Target, an acylphosphatase from Roseibium: MAEERAVHIMVMGRVQGVGYRKWLAKRASSLGLSGWARNLSDGAVEAVLSGPSATVKALLIAAREGPPNALVQEVKVIDEVPLVYGSFEVRETV

Starting binder, a 119-residue nanobody (VHH): QVQLVESGGGLVQPGGSLRLSCAASGSVSSLFLVGWYRQAPGEQRESVASMYRDGFINYADSVKGRFTISRDNAKNTVALQMNSLKPEDTAVYYCHALKISGDDVSEYWGQGTQVTVSS

In silico complex, binder last:
């Protein structure tokens, strides 16, 4: 069985107003990952990615790309967190 | 375990075309992601085009409509057709791939090929 994990991340750069949350949600959903993404008032995108460890790691690396208009400067893993299940959600800005 | 070798770079006039090719030593169809990055002097390396295993293709906004990524699974190659080239496209272009094996992921980079667009 594949090992599962969930990670809490922050994405910094020109990542708001460019469709980053929806882009990440699409990639995560197509990979069968659970979690959520939301904008923060300081300009970052915050997310949780939950699922098979290798798939989570692969999406973390791919997240440096972002949608066409994004300029991602950093994808920072803050913490490992408890697993999240269900569909990947786009949440409201906080 | 996967080696990536780029070819096709060179000097071209504005408005011209080049086709970059990336030969992979393993099966391209098994890769989670294949694509192209570029880096101009003094700039951050940026994604140009990527193709995911599920068929999703992403292009940087600056190259949409001019560049086309493709792959040939039988030849284990990934190509980038670059049309209507501009001086701003001058950079070292890198082939990039991610492979998922079991509980691990491996990231591979080519050595880079120079593309120079000058009048």
């Amino acid at each position: 069985m594949a090992e599962e994990r969930a990670v809490h991340i922050m994405v910094m750069g020109r990542v708001q107003g460019v469709g980053y949350r929806k882009w990440l949600a699409k990639r995560a959903s197509s990979l069968g990952l659970s979690g959520w993404a939301r904008n923060l008032s300081d300009g970052a995108v915050e997310a949780v990615l939950s699922g098979p460890s290798a798939t989570v790691k692969a999406l973390l690396i791919a997240a440096r790309e972002g949608p066409p208009n994004a300029l991602v400067q950093e994808v920072k893993v803050i913490d490992e967190v408890p697993l999240v299940y269900g569909s990947f959600e786009v949440r409201e800005t906080v | 375990q996967v080696q990536l070798v780029e070819s096709g770079g060179g000097l071209v006039q504005p408005g011209g075309s080049l086709r970059l090719s990336c030969a992979a030593s393993g099966s391209v169809s098994s890769l989670f992601l294949v694509g192209w990055y570029r880096q101009a002097p003094g700039e951050q390396r940026e994604s140009v085009a990527s193709m995911y295993r599920d068929g999703f293709i992403n292009y940087a906004d600056s190259v949409k409509g001019r560049f086309t990524i493709s792959r040939d699974n039988a030849k284990n190659t990934v190509a980038l057709q670059m049309n209507s080239l501009k001086p701003e496209d001058t950079a070292v272009y890198y082939c990039h791939a991610l492979k998922i094996s079991g509980d691990d992921v491996s990231e591979y980079w080519g050595q880079g090929t120079q593309v120079t667009v000058s009048s």

The site lay mainly on two helical stretches of the target, one bearing Trp23, Arg27, Ser30 and Leu31, the other running from Ala54 to Glu65. It continued into the Gly66–Asn69 loop and a strand containing Val72 and Gln73. Residues are numbered sequentially along each chain, not by an antibody scheme.

All structures and binding outcomes here were computed, not measured. Each mutant carried a substitution in the binder and was compared with the incumbent, the best design up to that point.

## Mutant 1: Phe56Tyr

Phe56, in CDR2, had no assignable contacts because the starting nanobody could not be placed reliably on the target. With tyrosine, predicted affinity was higher, and the mutant became the incumbent. Tyr56 lay against the target's Trp23 and Arg27. An aromatic ring suits both indole and guanidinium neighbors, but phenylalanine has one too, so the added hydroxyl presumably helped settle the pose.

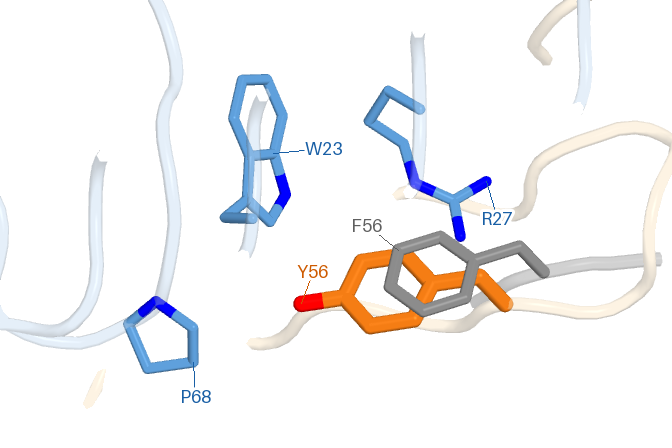
Phe56Tyr beside target Trp23, Arg27 and Pro68, with the old side chain gray, the new one orange and target residues blue. Only one of the repeated predictions is pictured each time, with dashes for its possible hydrogen bonds; only those that persist from model to model count as bonds in the text.

## Mutant 2: Asp103Asn

Asp103, in CDR3, grazed the target's Met1, Ala2, Glu3 and Ala54. Replacing it with asparagine left predicted affinity about the same, and the incumbent stayed. Asn103 brushed the same residues apart from Met1. The position seemed too peripheral for its charge to matter, even near the acidic Glu3.

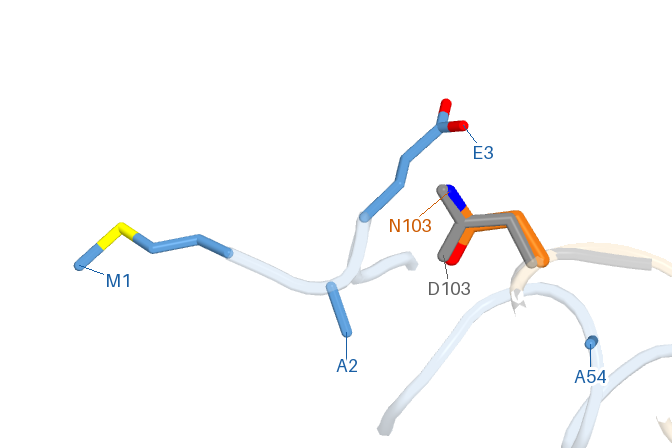
Asp103Asn with target Met1, Ala2, Glu3 and Ala54.

## Mutant 3: Tyr52His

Tyr52, in CDR2, rested against the target's Arg27 and Ala62. Histidine was predicted to weaken binding greatly and was not kept. The mutant had no dependable docked position, suggesting that this incumbent relied on the larger ring to hold it against the helices.

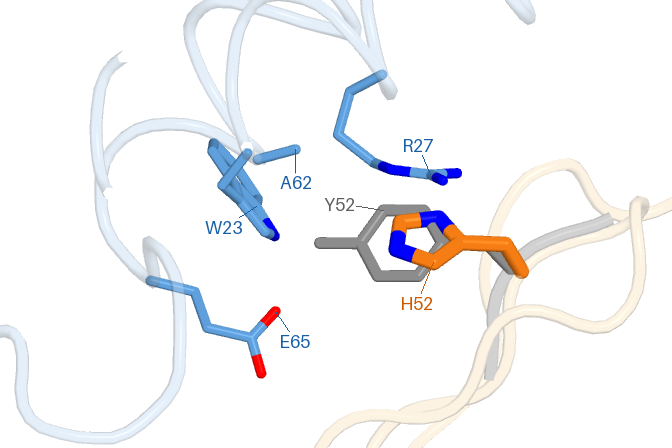
Tyr52His laid onto the earlier design's pose, with target Trp23, Arg27, Ala62 and Glu65.

## Mutant 4: Phe32Val

Phe32, in CDR1, contacted the target's Leu31 and Ala58. Predicted affinity was essentially unchanged with valine, so phenylalanine remained. Val32 still reached Leu31 but not Ala58. A smaller hydrophobic side chain was apparently enough for this nonpolar patch.

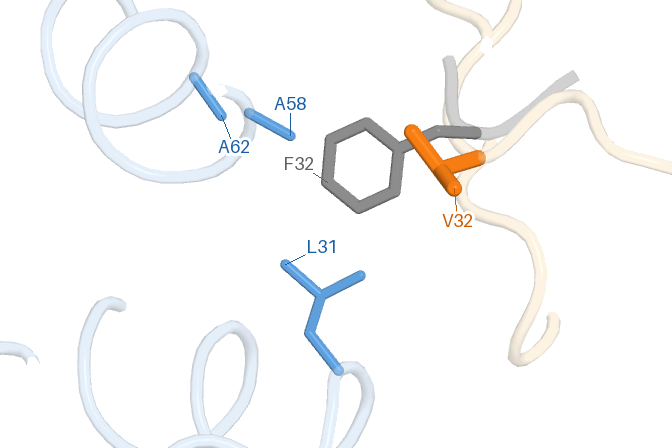
Phe32Val with target Leu31, Ala58 and Ala62.

## Mutant 5: Tyr59Gln

Tyr59, in CDR2, made only glancing contact with the target's Pro68. Glutamine was predicted to strengthen binding and was carried forward with Tyr56.

Gln59 was just as marginal a contact, and the differences lay elsewhere. The binder's Tyr56 gained a hydrogen bond to target Trp23, while its Asp54 and Asn58 lost packing against target Ser30 and Pro68, respectively. A small resettling of CDR2 may have helped, but the contacts gave no clear explanation.

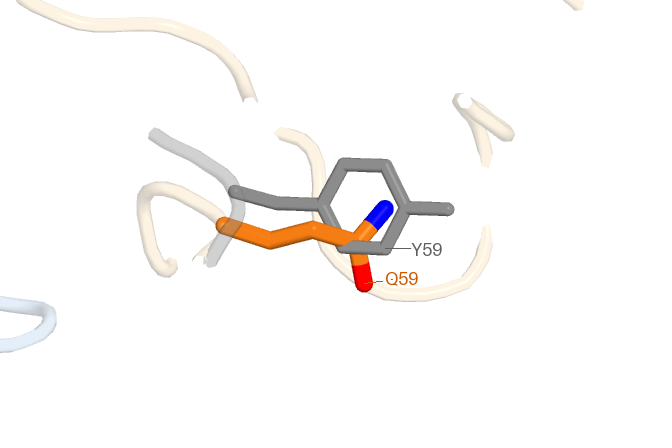
Tyr59Gln, with no target residue close enough to be drawn.

## Mutant 6: Asn58Gln

Asn58, in CDR2, lay against the target's Glu65 and hydrogen-bonded to it and to the Gly66 backbone. Lengthening it to glutamine made no appreciable difference to predicted affinity, and the incumbent stood.

Gln58 preserved those bonds, added one to target Trp23 and contacted Pro68. However, the binder's Tyr52 lost a hydrogen bond to Glu65, and Tyr56 lost its bond to Trp23. The gains and losses plausibly cancelled.

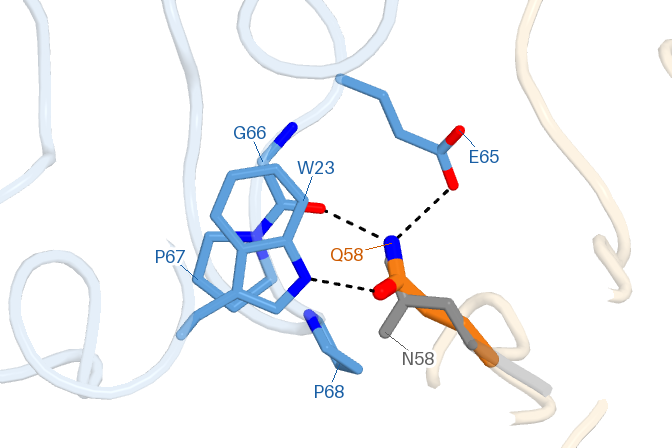
Asn58Gln with target Trp23, Glu65, Gly66, Pro67 and Pro68.

## Mutant 7: Tyr52Trp

In the incumbent, Tyr52 hydrogen-bonded to the target's Glu65 as well as touching Arg27 and Ala62. Predicted affinity was far lower with tryptophan, which was discarded. No reliable complex emerged. Ring size alone was evidently not enough: the indole may have been too wide for the space, or unable to present its hydrogen-bond donor to Glu65.

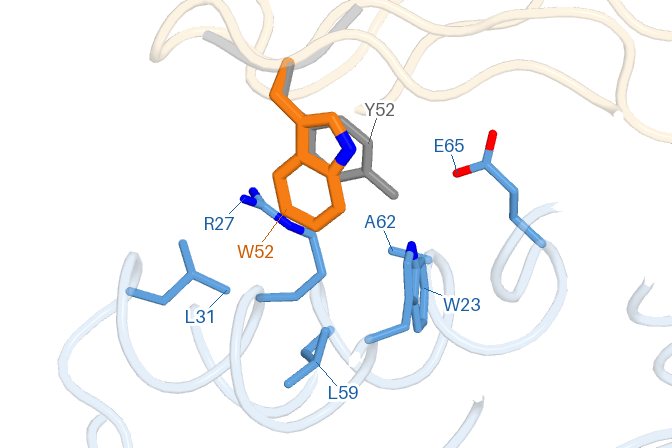
Tyr52Trp laid onto the earlier design's pose, with target Trp23, Arg27, Leu31, Leu59, Ala62 and Glu65.

## Mutant 8: Tyr52Glu

The same tyrosine, with its contacts to target Arg27, Ala62 and Glu65, was next changed to glutamate. This was predicted to weaken binding, and Tyr52 stayed. The nanobody adopted a different pose, in which Glu52 formed a salt bridge with the target's Lys57. A carboxylate in the original position would probably have been repelled by Glu65, and the new ion pair did not appear to compensate.

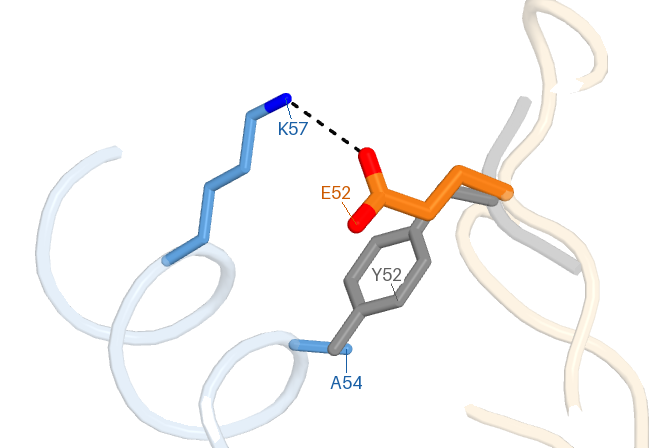
Tyr52Glu with the old binder laid onto the new pose, showing target Ala54 and Lys57.

## Mutant 9: Leu98Asp

Leu98, in CDR3, sat against the target's Ile61. With aspartate, predicted affinity fell sharply, and the mutant was dropped. Its placement on the target was uncertain. The substitution likely removed a hydrophobic contact while forcing a charge against a surface that could not replace its surrounding water.

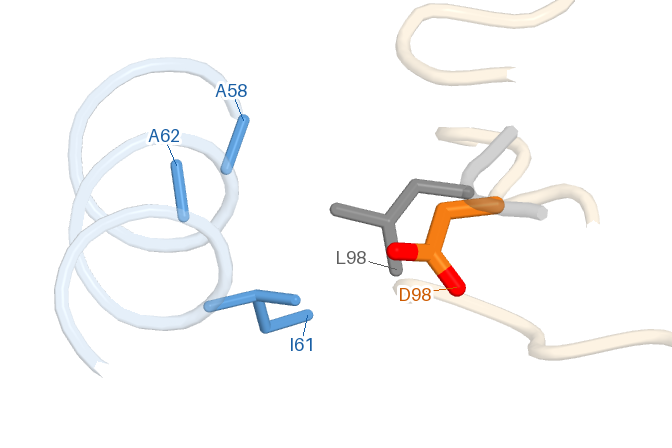
Leu98Asp with target Ala58, Ile61 and Ala62.

## Mutant 10: Asn58Asp

Aspartate replaced the Asn58 amide that bonded to the target's Glu65 and Gly66 backbone. The substitution was predicted to weaken binding severely and was not retained.

Asp58 hydrogen-bonded only to target Trp23. The binder's Ser47, Ser50 and Tyr52 all lost their hydrogen bonds to Glu65, although its Tyr37 gained contact with that residue. Aspartate resembles asparagine in shape but is negative and lacks a donor, so it probably repelled Glu65 and disrupted the surrounding network.

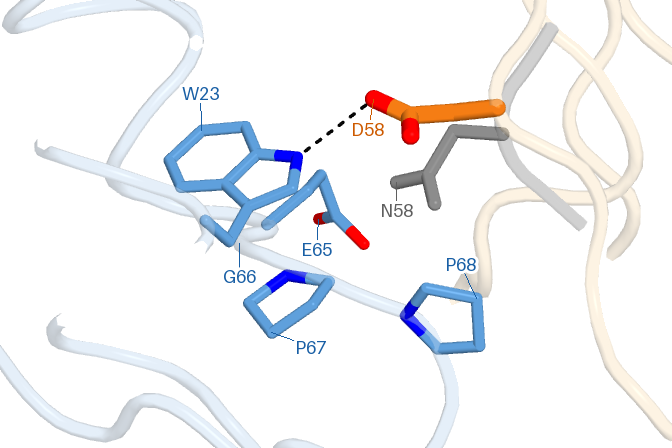
Asn58Asp with target Trp23, Glu65, Gly66, Pro67 and Pro68.

## Mutant 11: Arg53Trp

Arg53, in CDR2, had no persistent contact with the target. Tryptophan raised predicted affinity and joined Tyr56 and Gln59 in the incumbent.

Trp53 nestled against target Arg27, Leu31, Leu59 and Ala62 and hydrogen-bonded to Ser30. The binder's Tyr52 gained packing against Trp23 and Glu65, and Asp54 regained it against Ser30, though Tyr56 lost its bond to Trp23. The indole seemed well matched to a largely nonpolar space between the helices with a polar rim. Removing a positive charge near Arg27 may also have helped.

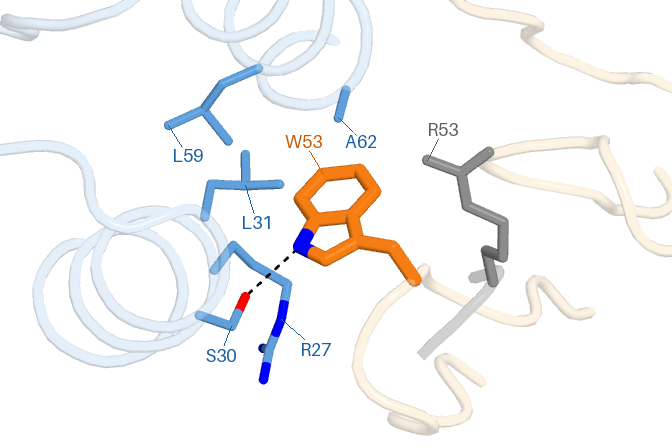
Arg53Trp with target Arg27, Ser30, Leu31, Leu59 and Ala62.

## Mutant 12: Asp54Glu

Asp54, in CDR2, formed a salt bridge with the target's Arg27 and both touched and hydrogen-bonded to Ser30. Predicted affinity was much lower with glutamate, so aspartate was kept.

Glu54 maintained the salt bridge but not the Ser30 contacts. The neighboring Trp53 also lost its bond to Ser30 and its packing against target Leu59 and Ala62. With the charge unchanged, the likely cause was the extra methylene, which may have eased the loop away from the helices.

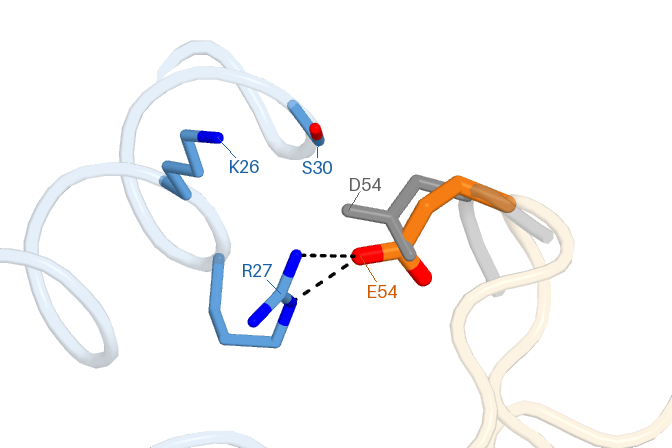
Asp54Glu with target Lys26, Arg27 and Ser30.

## Mutant 13: Tyr52His

Histidine was tried again at position 52, where tyrosine now contacted the target's Trp23, Arg27 and Glu65 and hydrogen-bonded to Glu65. This time it was predicted to strengthen binding, and the mutant became the incumbent.

His52 kept only the Glu65 bond. The binder's Gln44 gained contact with target Gln73, including a hydrogen bond to its backbone, and Tyr56 exchanged packing against Trp23 for a hydrogen bond. Ser47 lost its bond to Glu65, and Trp53 its contact with Leu59.

Unlike mutant 3, this background contained Gln59 and Trp53. Since Trp53 covered Arg27 and Ala62, it may have taken over tyrosine's packing role and let a compact donor suffice, although the two background substitutions were not separated.

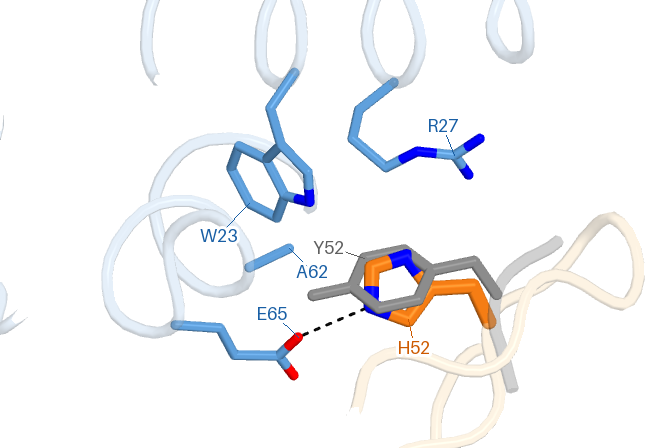
Tyr52His with target Trp23, Arg27, Ala62 and Glu65.

## Mutant 14: Asn58Leu

Asn58 still hydrogen-bonded to the target's Glu65 and Gly66 backbone. Leucine lowered predicted affinity and was not adopted. Leu58 leaned on target Glu65, Pro67 and Pro68, while the binder's Trp53 traded packing against Arg27 for packing against Ser30. Nonpolar contact with the prolines apparently repaid only part of the lost hydrogen bonding.

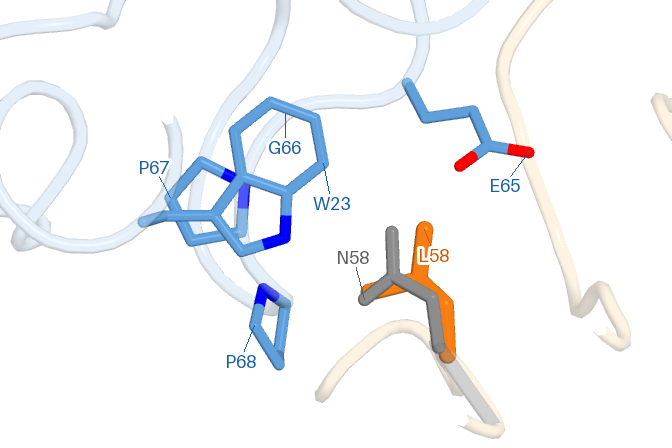
Asn58Leu with target Trp23, Glu65, Gly66, Pro67 and Pro68.

## Mutant 15: Glu107Arg

Glu107, in CDR3, formed a salt bridge with the target's Arg64. Reversing its charge was predicted to weaken binding markedly, leaving the incumbent in place.

Arg107 found no lasting partner, and the pose shifted. The binder's Phe32 moved from target Leu31 to Ile61 and Ala62, Ser47 met Pro68, and Gln44 let go of Gln73. Replacing an attractive pair with like charges probably displaced the nanobody.

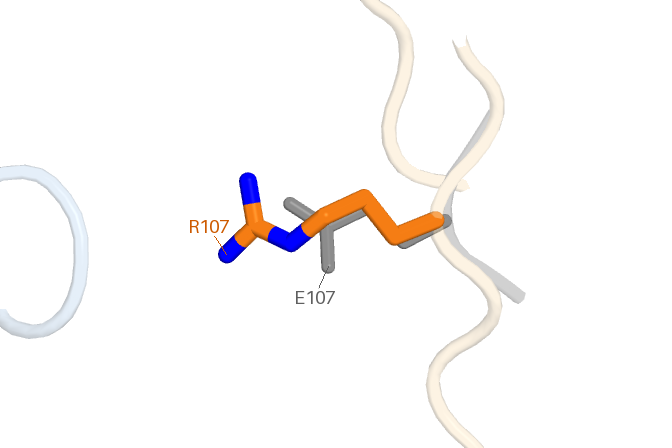
Glu107Arg with the old binder laid onto the new pose and no target residue close enough to be drawn.

## Mutant 16: Asn58Thr

Threonine was substituted for Asn58, the binder's link to target Glu65 and the Gly66 backbone. Predicted affinity dropped steeply, and asparagine remained.

Thr58 only skimmed target Trp23 and Glu65. The binder's Gln44 lost its bond to the Gln73 backbone, and Tyr56 its bond to Trp23. The short, branched side chain seemingly could neither reach the amide's partners nor offer the packing that leucine had.

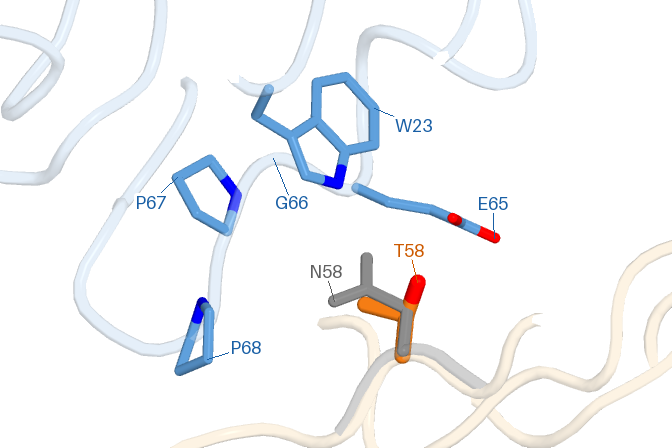
Asn58Thr with target Trp23, Glu65, Gly66, Pro67 and Pro68.

## Mutant 17: Tyr56Phe

Tyr56 hydrogen-bonded to the target's Trp23 and lay against Arg27. Reverting to phenylalanine gave a lower predicted affinity, so tyrosine stayed.

Phe56 retained the Arg27 contact, while the binder's Asn58 picked up packing and a hydrogen bond with Trp23. As in mutant 1, the comparison favored the hydroxyl. Its bond to Trp23 probably contributed here, though that bond had been absent from some earlier incumbents.

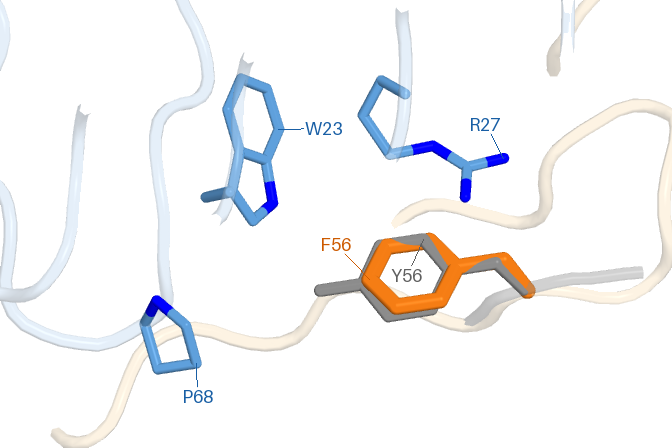
Tyr56Phe with target Trp23, Arg27 and Pro68.

## The final design

The best design was mutant 13, carrying Tyr52His/Arg53Trp/Phe56Tyr/Tyr59Gln. Its predicted affinity was far higher than that of the starting nanobody, and its interface was modelled with confidence.

Final sequence: QVQLVESGGGLVQPGGSLRLSCAASGSVSSLFLVGWYRQAPGEQRESVASMHWDGYINQADSVKGRFTISRDNAKNTVALQMNSLKPEDTAVYYCHALKISGDDVSEYWGQGTQVTVSS

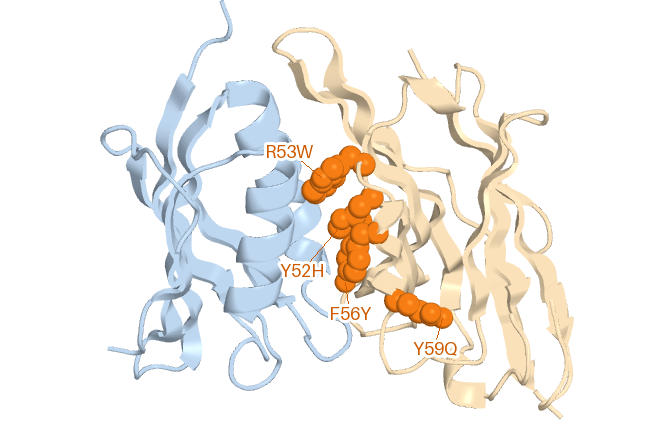
The whole final complex, with the target pale blue, the binder pale orange and side chains that differ from the start as orange spheres.

## What the predictions favored

CDR2 carried much of the interface. Against the target's Trp23–Leu31 stretch, the predictions favored tryptophan at binder position 53 to pack between the helices, a short acid at 54 to pair with Arg27, and tyrosine at 56 to meet Arg27 and Trp23.

The target's Glu65 favored hydrogen-bond donors, supplied by the binder's Ser50, His52 and Asn58. Position 58 did best with an amide, asparagine or glutamine, that also reached the Gly66 backbone. Position 52 depended on context: histidine beat tyrosine only in the background containing Trp53 and Gln59. Glutamine was preferred to tyrosine at 59, for unclear reasons.

CDR3 supplied hydrophobic Leu98 against target Ala58 and Ile61, and acidic Glu107 opposite Arg64. The binder's Val105 and framework residues Gln44, Ser47 and Asp61 also made contacts but were never varied. Positions 32 and 103 tolerated valine and asparagine, respectively.

The predictions argued against acids at binder positions 52, 58 and 98, tryptophan at 52, leucine or threonine at 58, a longer acid at 54, loss of the hydroxyl at 56, and a positive charge at 107 facing the target's Arg64.